Designing a nanobody against a bacterial acetyltransferase

A protein surface that mixes hydrophobic side chains, charged groups and exposed backbone poses a chemical problem: a binder must cover the greasy parts while compensating any polar group it strips of water. Our target, a bacterial GCN5-related N-acetyltransferase, presents such a surface across its strands, helices and loops. The binder is a nanobody of 126 residues.

Target sequence: MLPTIRKATTGDISQIVDFQMNMALETERLELNRDILTAGVTNVLTGDRGASYYMAEIEGTLAGMLMITLEWSDWRNGWVWWIQSVYTRPEFRGKGLYKMLYSHIVNLAEKSEEVSGIRLYVDKTNTSAQKVYKTLGMNGDHYLVYEWMKG

Starting nanobody: QVQLVESGGGLVQPGGSLRLSCAASGSSFSNLDLGWYRQAPGKQRELVAHITNLGVKEYADSVKGRFTISRDNAKNTVYLQMNSLKPEDTAVYYCNEYTETVYYYDYGYSYKSLSWGQGTQVTVSS

Predicted starting complex, target first:
């Protein structure tokens, strides 16, 4: 059983929406508005929003995903890629899919002279994910994230 | 689906330069991975360069340092700047849309071409 990775297409919209709904419910106990989410996912896949989804498959079944968004760093004269919306379907967890997705993104970033690094958020209470990121060589000690959301 | 139209081919002397353009029609250009391939008479079509939607570039060894792939998402166009041209660069050049599949356990990857342009002839001859 060989996992594969590919970039999402517009044919993946409904599955991406389902993954995002499930992720938000599981990690945030938040039920997202499906119509708003569908429009947002569609805009990523059809517009120039500085974002991309990557899909992991096992034997033709979509098993997980992540999203990349872009940050320009004037200090580095280069891009920083943000890993967001990481999700693995429960039945495929524990099989290294996230590491595979992460490694693919690192490989893409290493190939690009214009990319200076990778960042992500992790929930403060998710100690398992924090351990994984530390093992992968990421540093979580520099910053706290603060947010103000309109509305 | 995306439709691709190449232009900019022609006859050029060794050491010269050409810039190929590939215009894409479709609403999803900024999400596409795009590339240039070429085919000389009697040979298999071969990769020249790839560029992902995130700007990651790859080149065949035979063109590294001489050719540059780029994209302009505002114009829905991908370019191939070809410098220091050699007679062995003579071929029909095709623009394509591709997808990459990475096979974790096999350390392999494959490119699948999803659509192709009609091609533009480049001839390098004195």
């Amino acid at each position: 059983m060989l996992p594969t990775i590919r970039k999402a297409t517009t044919g993946d919209i409904s599955q991406i929406v389902d993954f995002q709904m499930n992720m938000a419910l599981e990690t945030e106990r938040l039920e997202l508005n499906r119509d708003i989410l569908t429009a947002g996912v569609t805009n990523v896949l059809t517009g120039d929003r500085g974002a991309s989804y990557y899909m992991a498959e096992i034997e033709g079944t979509l098993a997980g995903m992540l999203m990349i968004t872009l940050e320009w760093s004037d200090w580095r004269n280069g891009w920083v890629w943000w890993i967001q919306s990481v999700y693995t379907r429960p039945e495929f967890r524990g099989k290294g899919l996230y590491k595979m997705l992460y490694s693919h993104i690192v490989n893409l970033a290493e190939k690009s002279e214009e990319v200076s690094g990778i960042r992500l958020y992790v929930d403060k209470t998710n100690t398992s994910a924090q351990k994984v990121y530390k093992t992968l060589g990421m540093n979580g000690d520099h910053y706290l994230v603060y947010e103000w959301m309109k509305g | 689906q995306v439709q691709l139209v190449e232009s900019g081919g022609g006859l050029v002397q060794p050491g010269g330069s050409l810039r190929l353009s590939c215009a894409a029609s479709g609403s999803s250009f900024s999400n596409l991975d795009l590339g240039w391939y070429r085919q000389a008479p009697g040979k298999q079509r071969e990769l020249v360069a790839h560029i992902t939607n995130l700007g990651v570039k790859e080149y065949a060894d035979s063109v590294k340092g001489r050719f540059t792939i780029s994209r302009d998402n505002a114009k829905n166009t991908v370019y191939l700047q070809m410098n220091s041209l050699k007679p062995e660069d003579t071929a029909v050049y095709y623009c394509n849309e591709y997808t990459e599949t990475v096979y974790y356990y096999d350390y392999g990857y494959s490119y699948k071409s999803l659509s192709w342009g009609q091609g533009t002839q480049v001839t390098v001859s004195s």

All structures and binding effects here are computed, and none is measured. Numbering is sequential along each chain and follows no antibody scheme. Target residues are always labelled as such, and all others are the binder's. Each mutant is built on and compared with the reference, meaning the best design so far.

In simulations of the complex, the V56W, D106V mutant is predicted to bind less favorably than the starting nanobody, which remains the reference. Val56, in CDR2, rests against target Trp81, Leu108 and Lys111, while Asp106, in CDR3, only grazes target Leu2. The mutant cannot be placed reliably on the target. Tryptophan may be too bulky for the valine's space, but the two substitutions are not tested separately.

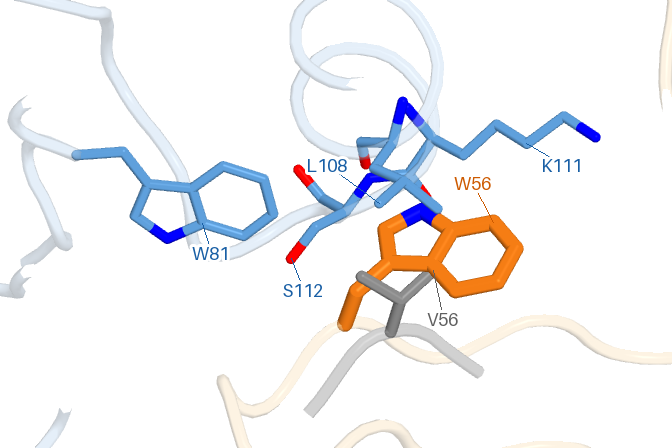
V56W beside target Trp81, Leu108 and Lys111, with the old side chain gray, the new one orange and target residues blue. Only one of the repeated predictions is pictured each time, with dashes for its possible hydrogen bonds; the discussion ignores those that don't recur across predictions.

Here is what N31Y does: it raises predicted affinity, and the mutant becomes the reference. Asn31, in CDR1, touches target Leu45 and hydrogen-bonds through its backbone to target Lys7. Tyrosine keeps both interactions, spreads over target Lys7, Val44 and Ser52, and bonds to the backbone of target Ala8. A ring with a polar tip seems to suit this mixed patch, enough to outweigh the loss of Ser30's bonds to the backbone of target Gly47 and Asp48.

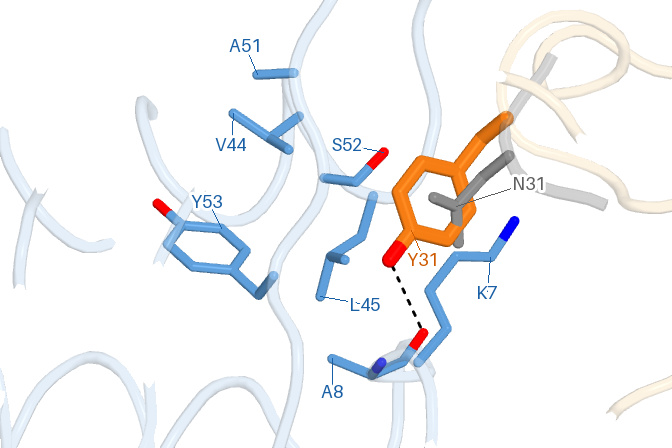
N31Y among target Lys7, Ala8, Val44, Leu45 and Ser52.

The L54D mutant looks, in the model, like a far worse binder than the reference and is dropped. Leu54, in CDR2, lies against target Leu70 and Trp81, and with aspartate no dependable binding arrangement emerges. The likely cost is pulling a carboxylate out of water and setting it against hydrophobic side chains.

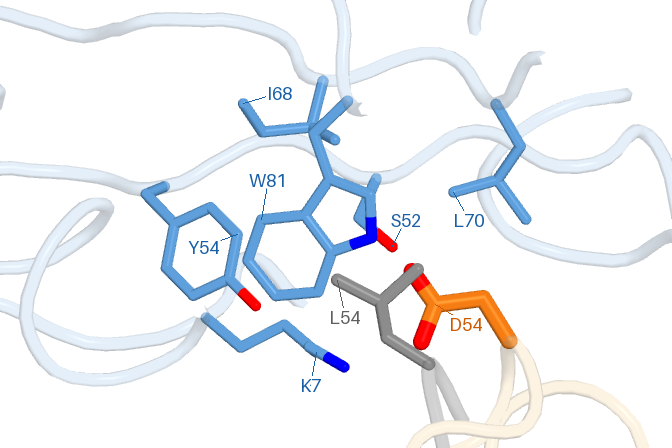
L54D near target Tyr54, Ile68, Leu70 and Trp81.

For Y31L, Y104F and Y105F together, the model gives severely impaired binding, so the reference stands. Leucine removes Tyr31's ring and hydroxyl. In CDR3, the phenylalanines remove the hydroxyls of Tyr104, which lies on target Pro3 and Met100, and Tyr105, which lies on target Leu2 and Pro3. The mutant's placement is too uncertain to show new contacts, and no single substitution can be blamed.

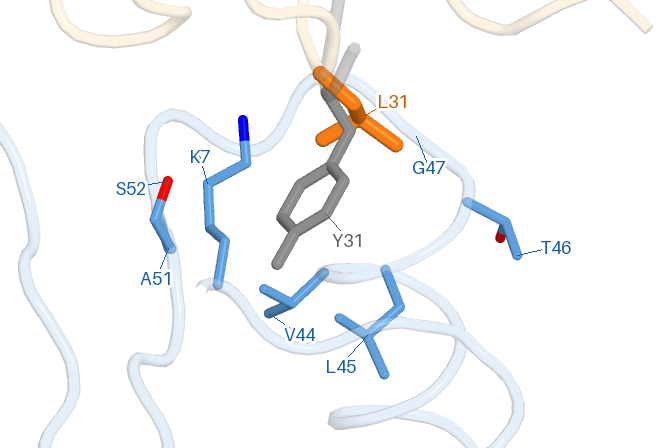
Y31L near target Lys7, Val44, Leu45 and Ser52.

Carrying S30A and Y105E, the binder improves in predicted binding and becomes the reference. Ala30 sits against target Asp48 as serine did, and Glu105 keeps contact with target Leu2 but gives up target Pro3. Elsewhere, Tyr31 settles onto target Ala8, Leu54 reaches target Ile68, and Asn53 trades packing on target Lys7 for a bond to the backbone of target Ala51. The gain may be indirect, since the substituted residues' own contacts do not explain it.

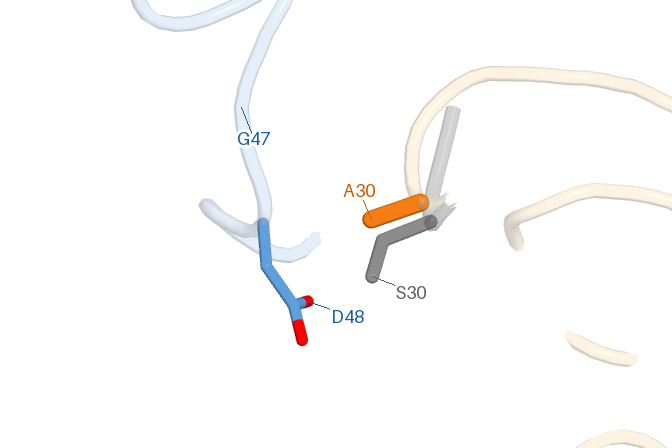
S30A beside target Gly47 and Asp48.

In terms of computed binding, the combination of Y104M, D106N and Y109R is an improvement, and all three are carried forward. Met104 loses tyrosine's bond to the backbone of target Met100, but keeps the main-chain pairing with target Pro3 and now packs against that proline as well as target Ile5 and Met100. A flexible nonpolar chain may fit this patch better. Asn106 makes no lasting contact, and Arg109 comes near the like charge of target Lys111, so the source of the gain remains uncertain.

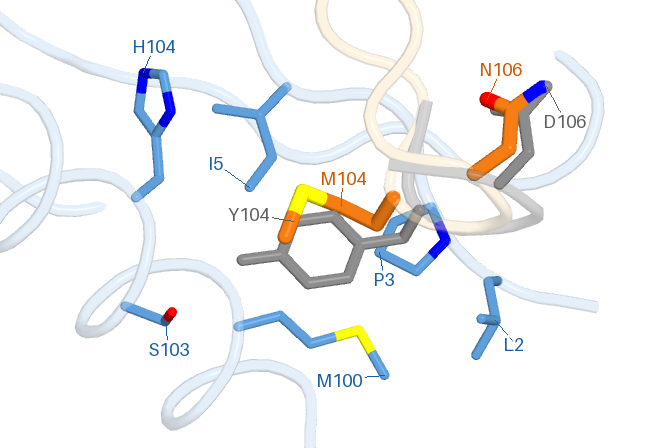
Y104M and D106N with target Leu2, Pro3, Ile5 and Met100.

In simulations, the Y31E, V56T mutant is predicted to bind far less favorably than the reference and is set aside. Glu31 retains the backbone bond to target Lys7 but none of the tyrosine's packing. Thr56 gains a hydrogen bond to target Ser112 and loses touch with target Trp81. Both positions give up nonpolar contact, which the new bond apparently cannot repay.

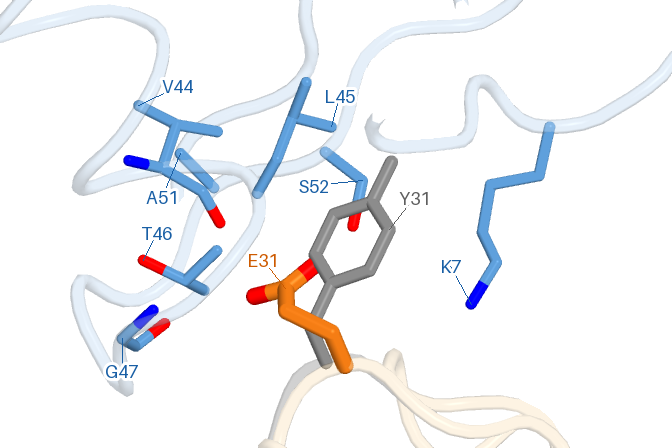
Y31E near target Lys7, Val44, Leu45 and Ser52.

Here is what Y31N, M104Y and R109Y do together: they sharply lower predicted affinity, and none is kept. Each restores a starting residue. Asn31 loses the bond to target Ala8, and its packing shrinks to target Leu45 alone. Tyr104 lets go of target Ile5, while Tyr109 merely brushes target Lys111. The lost packing seems to outweigh both the removal of a like charge and a new bond from Asn73 to target Asp48.

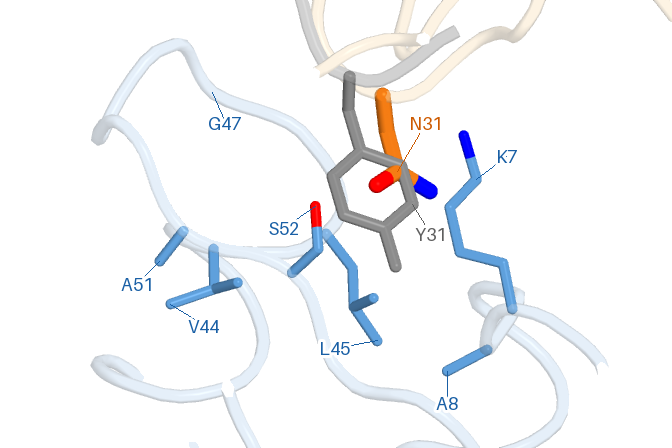
Y31N near target Lys7, Ala8, Val44 and Leu45.

The Y31D mutant looks like a much poorer binder in the prediction, leaving the reference in place. Asp31 keeps the backbone bond to target Lys7 and finds the backbone of target Gly47, but loses the bond to target Ala8 and all the ring's packing. This substitution isolates position 31, and suggests that a short, charged side chain cannot replace broad aromatic contact.

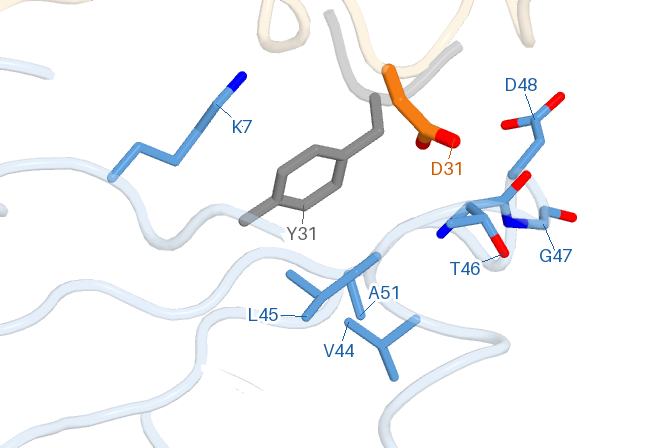
Y31D near target Lys7, Val44, Leu45 and Gly47.

For N53E, the model returns greatly impaired binding, so asparagine stays. Asn53, in CDR2, hydrogen-bonds to target Lys7 and Ser52. Glutamate keeps the bond to that serine and forms a salt bridge with the lysine, while Tyr31 loses its packing on target Ala8. These contacts hardly explain so large a loss. Asp33 already pairs with target Lys7, so another carboxylate may cost more to desolvate than it earns.

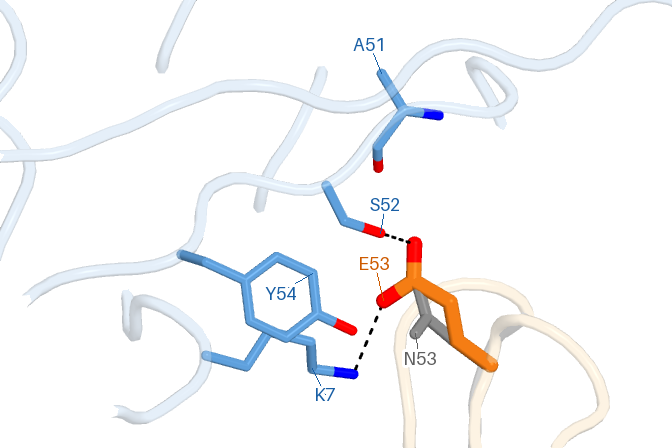
N53E beside target Lys7, Ala51, Ser52 and Tyr54.

Carrying T52I and T99Q, the binder is expected to bind better, and it becomes the reference. Thr52, in CDR2, has no stable contact, and Thr99, in CDR3, only skims target Thr9. Ile52 now reaches target Leu108, which Val56 releases, and Gln99 hydrogen-bonds to the backbone of target Lys7. Each longer side chain appears to close a gap with matching chemistry, though their shares of the gain are unknown.

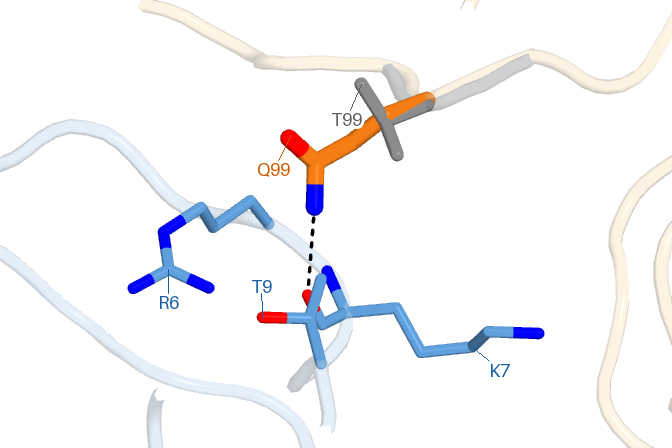
T99Q beside target Arg6, Lys7 and Thr9.

In terms of predicted binding, D33Q with T101H is a large step backward and is not kept. Gln33, in CDR1, still touches target Lys7 but cannot form aspartate's salt bridge. In CDR3, His101 leans on target Arg6, whereas threonine lay on target Thr4, and elsewhere Ile52 parts from target Leu108. The lost charge pair is a plausible cause, but the histidine may also contribute.

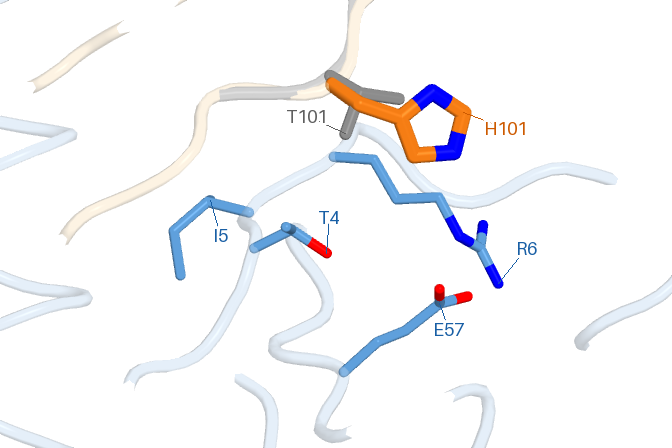
T101H near target Thr4, Ile5 and Arg6.

In simulations, the L114Y mutant is predicted to bind about as favorably as the reference, which is retained. Leu114, in CDR3, has no persistent contact, and tyrosine only just reaches target Thr9. The position probably lies too far out for the larger ring to matter.

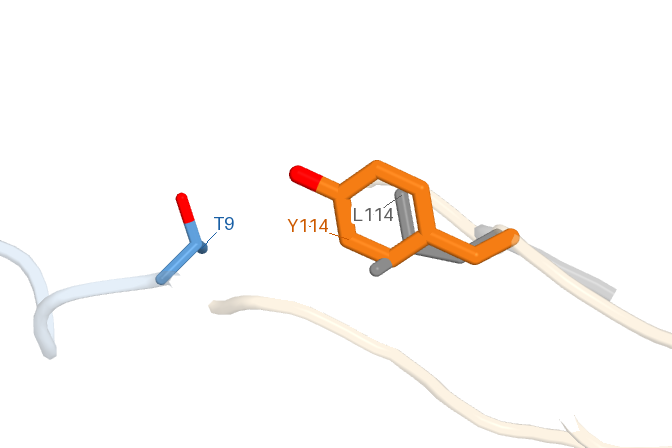
L114Y with target Thr9.

Here is what Y31W, I52E and E58R do: they greatly lower modelled affinity, and the mutant is discarded. No trustworthy complex emerges, so we reason from the old contacts. Tryptophan may overfill Tyr31's site, Glu52 puts a charge where isoleucine met target Leu108, and Arg58 replaces CDR2's salt bridge to target Lys111 with a like charge. Any of these could hurt.

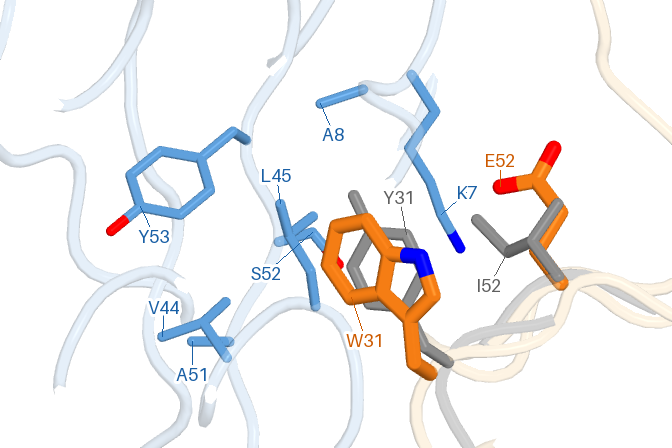
Y31W and I52E with target Lys7, Ala8, Val44, Leu45 and Ser52.

The K112T, L114Y mutant looks neither better nor worse in computed binding, so the reference is unchanged. Neither CDR3 position holds a steady contact before or after substitution, which fits their lying outside the interface.

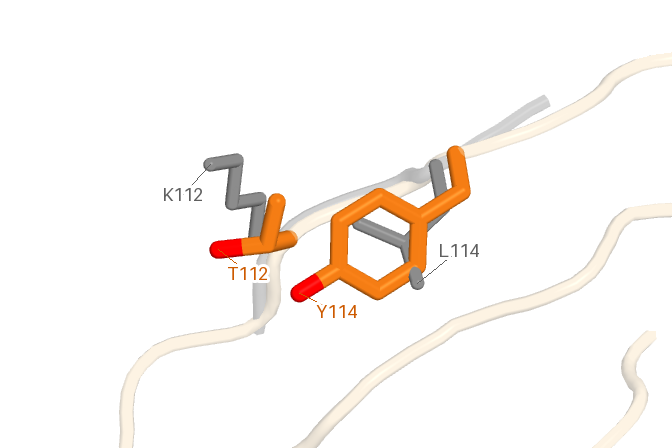
L114Y and K112T, with no target residue close enough to be drawn.

For Y31E with N53Y, the model reports strongly impaired binding, and both are rejected. Glu31 forms a salt bridge with target Lys7 and still touches target Val44 and Leu45, but loses target Ala8 and Ser52. Tyr53 exchanges bonds to target Lys7, Ser52 and Ala51 for bonds to target Asp48 and the backbone of target Gly50. The new polar contacts seem a poor replacement for the network they displace.

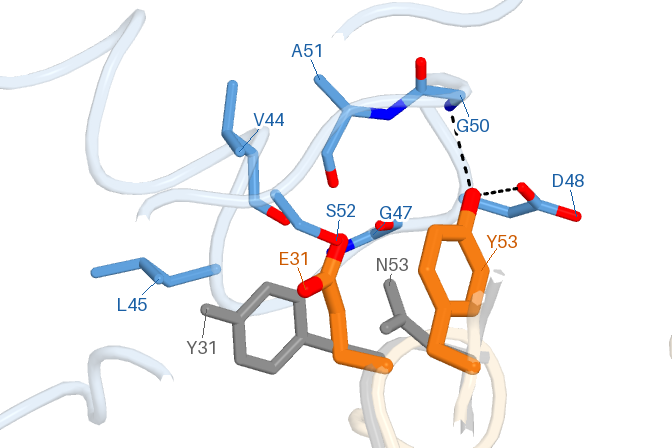
Y31E and N53Y near target Val44, Leu45, Asp48, Gly50 and Ser52.

Carrying Y31F, L32M and R109F, the binder is impaired in predicted binding, and the reference holds. Phe31 preserves most of the ring's packing but neither touches nor bonds to target Ala8. Met32, like leucine, scarcely meets target Lys7, Phe109 only grazes target Lys111, and Ile52 slips off target Leu108. The result suggests that Tyr31's hydroxyl matters, although this mutant does not isolate it.

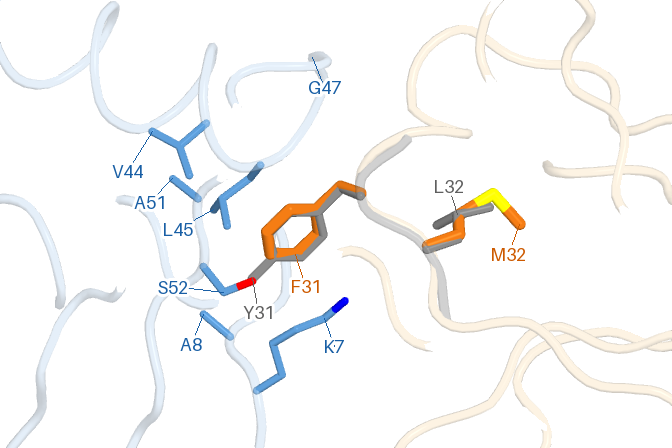
Y31F and L32M near target Lys7, Ala8, Val44, Leu45 and Ser52.

The best design overall is therefore the reference established by T52I and T99Q, which also carries S30A, N31Y, Y104M, Y105E, D106N and Y109R. It is predicted to bind far better than the starting nanobody, and its interface is modelled with confidence.

Final nanobody: QVQLVESGGGLVQPGGSLRLSCAASGSSFAYLDLGWYRQAPGKQRELVAHIINLGVKEYADSVKGRFTISRDNAKNTVYLQMNSLKPEDTAVYYCNEYQETVYMENYGRSYKSLSWGQGTQVTVSS

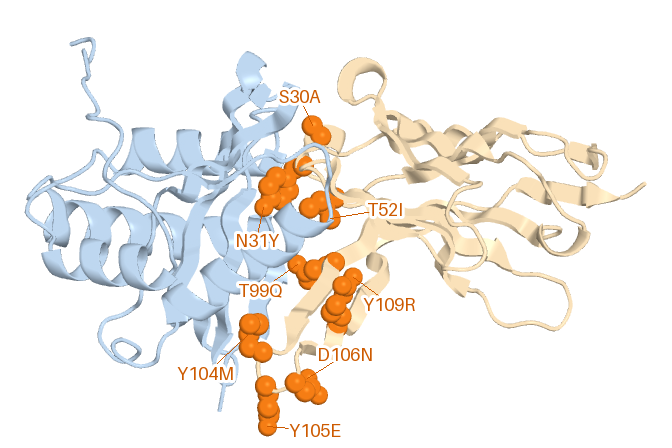
The whole final complex, with the target pale blue, the binder pale orange and side chains that differ from the start as orange spheres.

The predictions favor a binder that surrounds target Lys7 with complementary partners. The clearest preference is tyrosine at position 31, whose ring covers target Val44 and Leu45 while its hydroxyl can reach the backbone of target Ala8. Around it belong an acid at 33 and neutral amides at 53 and 99. Nonpolar side chains at 52, 54 and 56 suit the patch formed by target Ile68, Leu70, Trp81 and Leu108, with Glu58 pairing with target Lys111. In CDR3, Val102 and Met104 bond backbone to backbone with target Ile5 and Pro3, and the methionine also covers target Met100. Among these preferences, only those at 31, 53 and 54 rest on single substitutions.

The predictions disfavor acids at 31, 53 and 54, even when a new hydrogen bond or salt bridge appears. More tentatively, they argue against great bulk at 56, against swapping Tyr31 for another aromatic, and against breaking the charge pairs at 33 and 58. The substitutions tried at 112 and 114 make little predicted difference.